Nanobody variants against the flagellar secretion chaperone FliS

Target, FliS: MAGPYGANQYKQTSIMTASKGQILLMLYEAAIRNVKKASLAIEKNDMVTKGTSIGKAHDILNELVNTLDFEVGGNIAQELERLYSFMIETLIKANIENSKDKLANIQHLLETLLEGWRGAVMQVNKSTAAK

Starting nanobody: QVQLVESGGGLVQAGGSLRLSCAASGRDLPAYAFGWFRRAPGKEREFVATIAWFDGRTFYTDSVKGRFTISRDHAKNTVSLQMNSLRPEDTAVYYCAARPLLTDLTSVESVKYWGQGTRVTVSA

The predicted pose of the binder on its target:
Amino acid sequence: MAGPYGANQYKQTSIMTASKGQILLMLYEAAIRNVKKASLAIEKNDMVTKGTSIGKAHDILNELVNTLDFEVGGNIAQELERLYSFMIETLIKANIENSKDKLANIQHLLETLLEGWRGAVMQVNKSTAAK
Amino acid sequence: QVQLVESGGGLVQAGGSLRLSCAASGRDLPAYAFGWFRRAPGKEREFVATIAWFDGRTFYTDSVKGRFTISRDHAKNTVSLQMNSLRPEDTAVYYCAARPLLTDLTSVESVKYWGQGTRVTVSA
């Protein structure tokens, strides 16, 4: 048998595995790219690209919300849901107002979270490698 | 990096009120929750209250609920703790604290930046 007790319990107690970590980082990076693209599109008065880019960022943020596990994550998952909801609301307002400032706020939050997740992914990889 | 400077401590009689203020400066304030911890004589630092910078969501330790109110002012970059109905057991050094989001909200170990502390003494 592969992992009689530990595999399921280990996954349930872990905030992040290496594969989940890489997927999470890729989603954050894609959201940041689309927020930046929308900001540039506003500068160029390119409303089609703005709408498309904001739509993609919106979809990514909703996917991130849908992946939350409140039983495992507790207060951290609740805080993250609030933060994603704040970014979604701000993104909608940025689209209506053509606000680069609101897009910059979202970009900044995503970059800060991404930095934190990169640190967590590195710690998981080091633990796996040491075994 | 974030710098925190507290003010507003002092001596007050039981039942009185005091307002602590914390000036926050630095980058990335929206990525932090700000709060107050306190250390009574002979005890370890304990959580008092926290407020998330981005949406203003608050949380309080049970012993201060209904008496203390934490707030933030984005224009002044300050976090404040209004302390009402003070008791002698509230006597402590109060520390402003900045905690990165997505960490344990009551843990001393989650705090990345500390202020120097301000002394509050509540006399009987």

The site is a largely helical face of FliS, where hydrophobic residues lie beside the charged Glu79 and Arg82. The starting nanobody meets FliS His108 and Thr112 with CDR1; Arg82, Leu83 and Phe86 with CDR2; and Ile76, Glu79, Leu80, Leu83 and Leu113 with CDR3. Residues are numbered sequentially along each chain, without an antibody scheme. Every structure and binding outcome here is computed rather than measured.

The first mutant combines F54L and R99G and ranks worse than the start. Phe54 in CDR2 normally rests against FliS Arg82, Leu83 and Phe86, while Arg99 in CDR3 forms a salt bridge with FliS Glu79. The mutant cannot be placed reliably. Losing either the aromatic ring or the charge could be responsible, and this pair does not separate them.

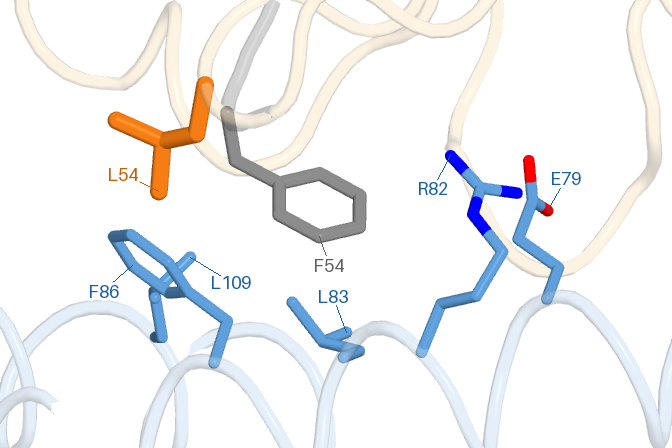
F54L laid onto the earlier pose near FliS Arg82, Leu83 and Phe86, with the old side chain gray, the new one orange and target residues blue. Dashes in these pictures mark polar contacts in a single prediction; the text follows the consensus of the predictions, so the two can differ.

A52T ranks about the same as the start and is not kept. Ala52 in CDR2 only grazes FliS Arg82, and threonine does little more, brushing Glu79 as well. The pose shifts, and the hydrogen bond to FliS His108 passes from binder Asp28 to Arg27, apparently an even trade.

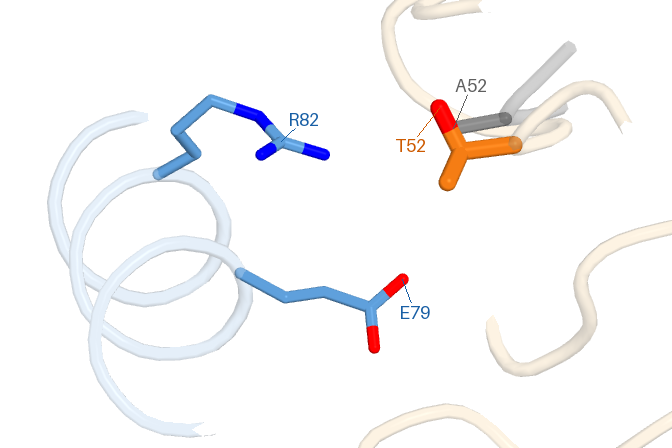
A52T beside FliS Glu79 and Arg82.

With R99A, the nanobody is predicted to bind more weakly. Alanine cannot replace the salt bridge to FliS Glu79, and no dependable pose emerges. This change isolates binder Arg99 and suggests that its long, positive side chain helps anchor CDR3.

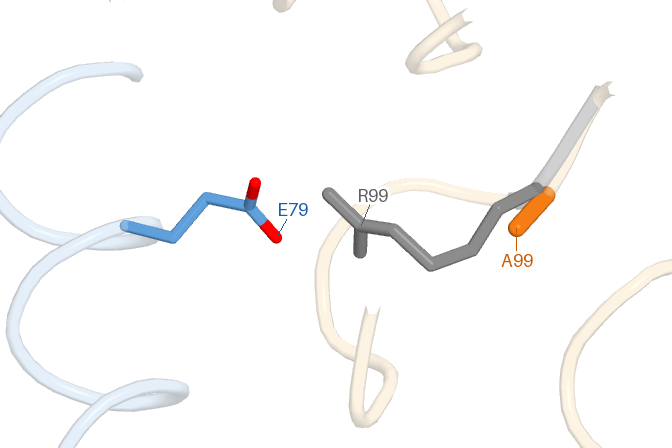
R99A laid onto the earlier pose, with FliS Glu79.

L102Y ranks worse too. Leu102 in CDR3 nestles among FliS Ile76, Glu79, Leu80 and Leu113, and its backbone hydrogen-bonds to Glu79. The tyrosine mutant's placement is uncertain, but a rigid ring with a polar tip is plausibly too bulky for this mostly aliphatic patch.

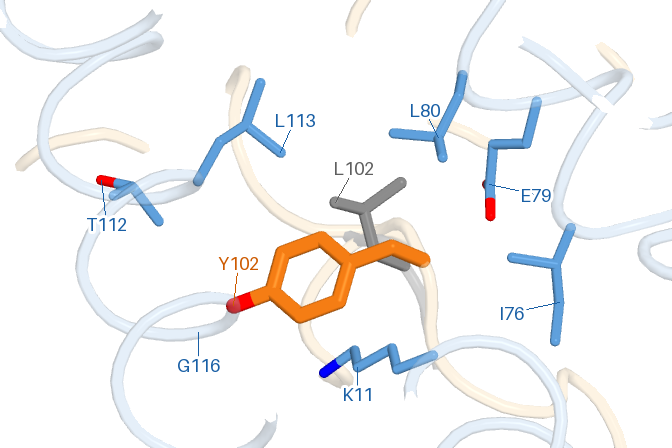
L102Y among FliS Ile76, Glu79, Leu80 and Leu113.

Weaker binding is also predicted for F54I. The contacts of binder Phe54 with FliS Arg82, Leu83 and Phe86 give way to an unreliable pose. Isoleucine is still hydrophobic, so the position probably depends on the broad, flat ring, which suits both arginine and aromatic neighbours.

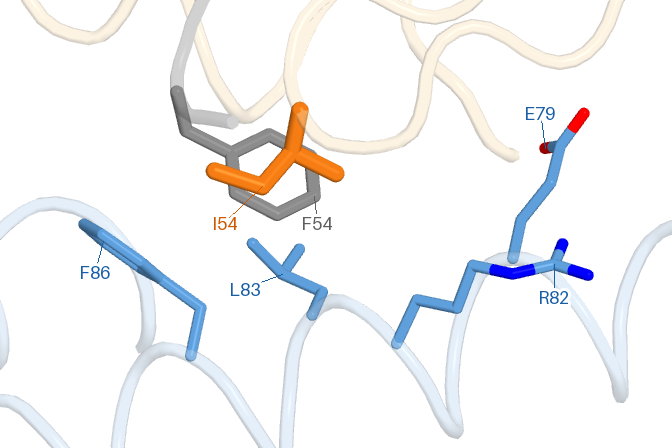
F54I near FliS Arg82, Leu83 and Phe86.

P30Q and R57K together rank better, and this mutant becomes the running best. In CDR1, Pro30 hardly reaches FliS Leu109, whereas Gln30 lies against it. In CDR2, Lys57 keeps the packing that Arg57 made with FliS Arg82, without the close approach of two positive charges. Added packing, reduced repulsion or both may account for the gain.

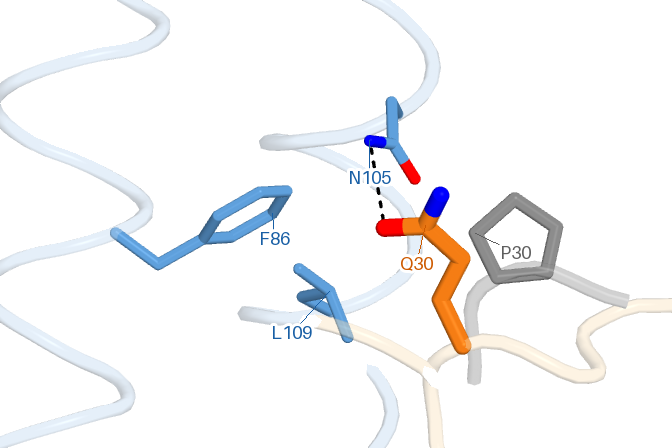
P30Q with FliS Phe86, Asn105 and Leu109.

Against this new running best, L102Q ranks far worse. Binder Leu102 sat against FliS Ile76, Leu80 and Leu113, and with glutamine there is no trustworthy pose. A polar amide would find few hydrogen-bond partners among those side chains. Taken with the tyrosine result, this suggests that the position needs both a nonpolar surface and a suitable size.

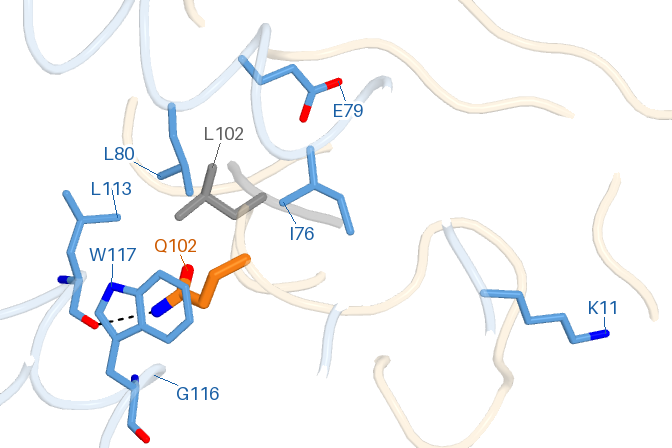
L102Q among FliS Ile76, Glu79, Leu80 and Leu113.

The L101I mutant is predicted to bind more weakly. Leu101 in CDR3 touches both Glu79 and Leu83 of FliS, while isoleucine retains only Leu83. The two side chains are the same size, but isoleucine branches nearer the backbone, which seems to leave less bulk where the target can meet it.

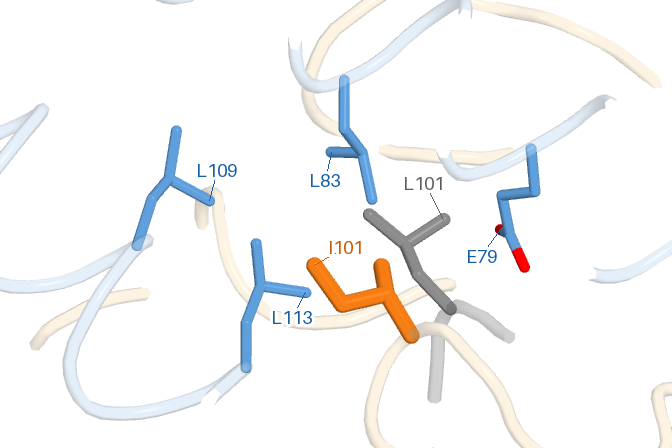
L101I beside FliS Glu79 and Leu83.

K57Y is predicted to bind more tightly and is carried forward. Tyr57 leans on FliS Arg82 just as lysine did, so the partner is unchanged. The likely difference is chemical: tyrosine removes the positive charge at this position and offers a ring that can interact favorably with arginine's guanidinium group.

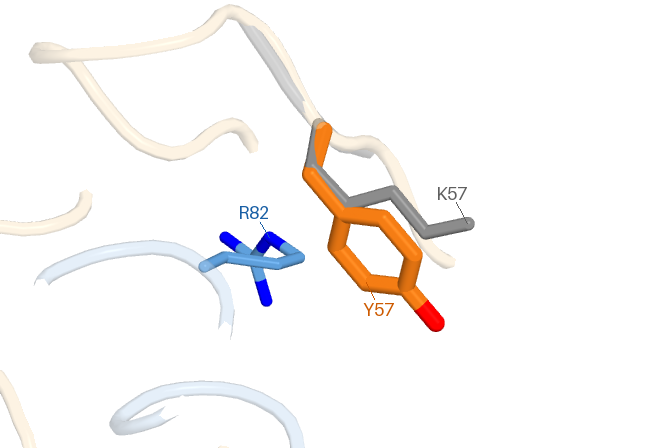
K57Y next to FliS Arg82.

T103I ranks worse than the running best. Thr103 in CDR3 only skims FliS Ile76 and Glu79, and isoleucine gains a contact with FliS Gln9. Elsewhere, however, binder Asp28 loses its packing against FliS His108, as does binder Leu105 against FliS Asn75. The local gain appears to cost more across the rest of the interface.

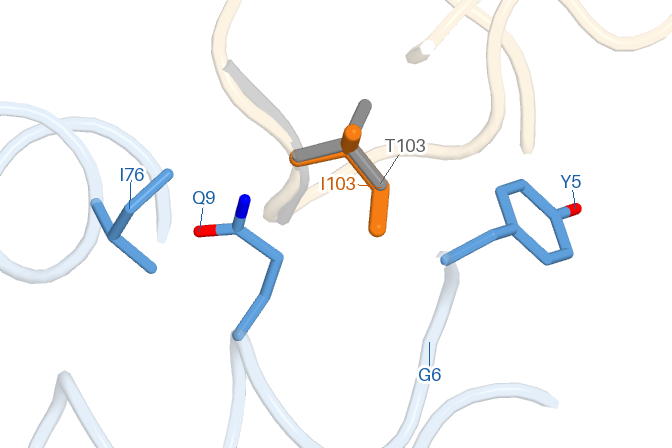
T103I near FliS Gln9 and Ile76, with the old binder laid onto the new pose.

Pairing A52L with L101E gives a mutant that ranks far worse. Beforehand, binder Ala52 was in glancing contact with FliS Arg82, and binder Leu101 lay against FliS Glu79 and Leu83. Afterwards the complex cannot be modelled with confidence. Glutamate would put a negative charge beside another, and leucine might crowd position 52, but neither change is tested alone.

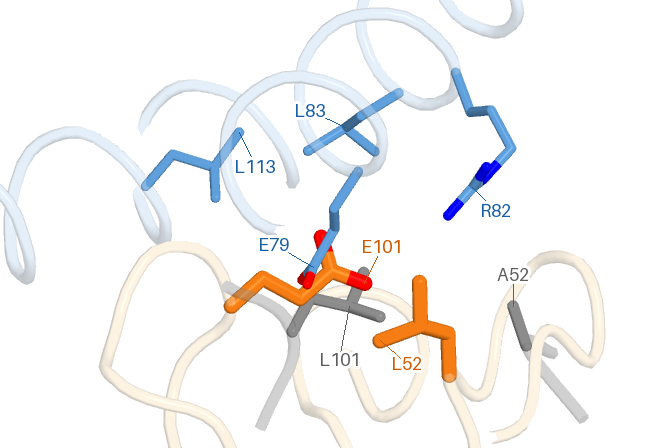
L101E and A52L with FliS Glu79, Arg82 and Leu83.

D55E is predicted to bind far more weakly. Asp55 in CDR2 makes a salt bridge with FliS Arg82, and although glutamate keeps the charge, the mutant has no reliable pose. One extra methylene may push the carboxylate out of position or disturb the loop, so matching the charge seems insufficient.

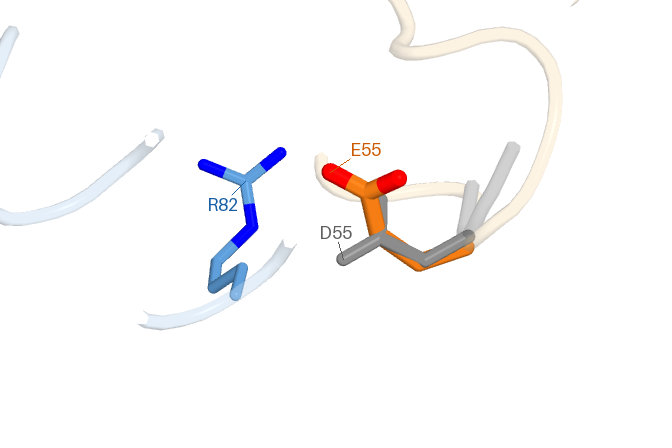
D55E laid onto the earlier pose, with FliS Arg82.

A31M ranks better and joins the running best. Ala31 in CDR1 is by now only lightly in touch with FliS Leu109 and Thr112, while methionine settles against Thr112 and reaches FliS Tyr5. Its long, flexible side chain probably fills space that alanine left open, outweighing the lost contact between binder Leu102 and FliS Leu113.

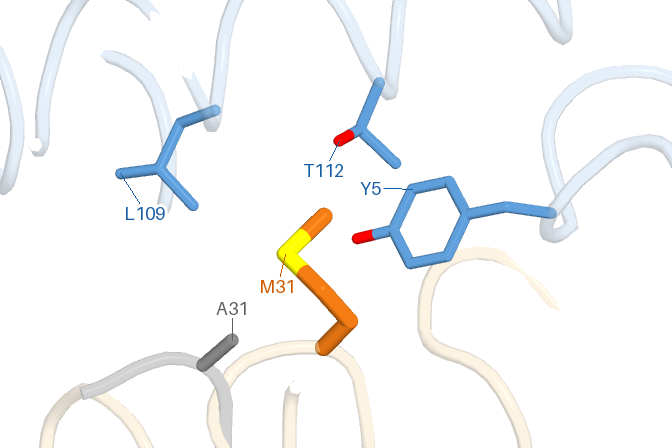
A31M among FliS Tyr5, Leu109 and Thr112.

K112D leaves the ranking essentially unchanged and is not retained. Neither lysine nor aspartate at this CDR3 position holds a steady contact with FliS, which may be why even a charge reversal matters so little.

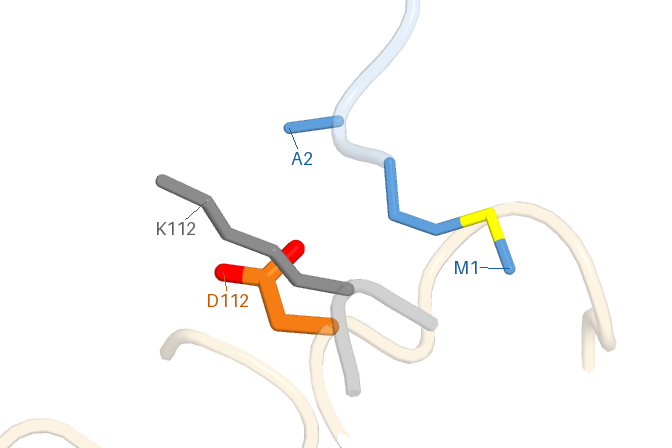
K112D with FliS Met1 and Ala2.

The Y32V mutant ranks worse. Neither Tyr32 in CDR1 nor its replacement touches FliS consistently, so the contacts do not explain the result. The tyrosine might support the shape of the binding loops.

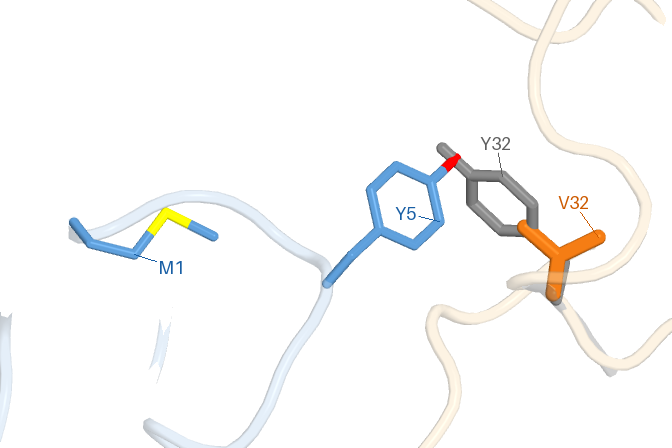
Y32V with FliS Met1 and Tyr5.

Q30N with M31V is predicted to bind more weakly. In the running best, binder Gln30 hydrogen-bonds to FliS Asn105 and rests on Leu109, and the shorter asparagine only brushes them. Binder Val31 keeps FliS Thr112 but loses the Tyr5 contact that methionine made, and the pose shifts. Reduced reach is a plausible cause, though the cost cannot be divided between the changes.

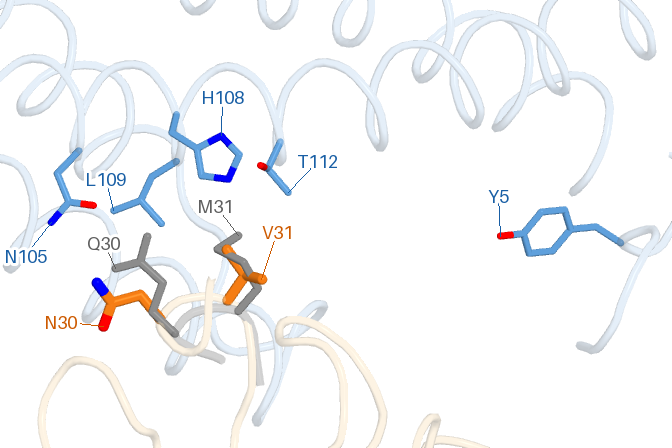
Q30N and M31V near FliS Tyr5, Asn105, Leu109 and Thr112.

The best design overall carries P30Q, A31M and R57Y, the last by way of lysine. It ranks far better than the start, and its interface is predicted with confidence.

Final nanobody: QVQLVESGGGLVQAGGSLRLSCAASGRDLQMYAFGWFRRAPGKEREFVATIAWFDGYTFYTDSVKGRFTISRDHAKNTVSLQMNSLRPEDTAVYYCAARPLLTDLTSVESVKYWGQGTRVTVSA

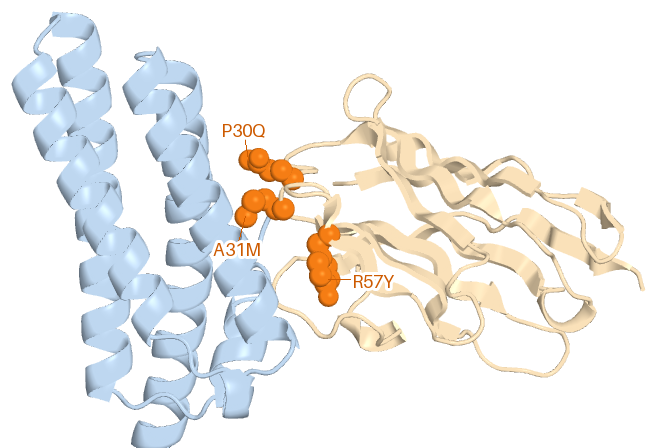
The final complex, with FliS pale blue, the nanobody pale orange and the side chains that differ from the start as orange spheres.

The predictions favor a binder that covers the hydrophobic face of FliS with closely fitting side chains: aromatic Phe54 against target Arg82, Leu83 and Phe86, and leucines at 101 and 102 over target Ile76, Glu79, Leu80 and Leu83. They also favor opposite charges for the two central charged residues, with binder Arg99 for FliS Glu79 and the short Asp55 for FliS Arg82, accompanied by a neutral aromatic at 57. In CDR1, the preferred combination has reach, with Gln30 extending to FliS Asn105 and Leu109 and Met31 to FliS Tyr5 and Thr112, while Asp28 hydrogen-bonds to FliS His108.

On the binder, the predictions disfavor a positive charge at 57, a polar or bulky residue at 102, a truncated side chain at 99 and a longer acid at 55. Isoleucine is a poor substitute at 54, 101 and 103, and Tyr32 is best retained even though it has no steady contact with the target.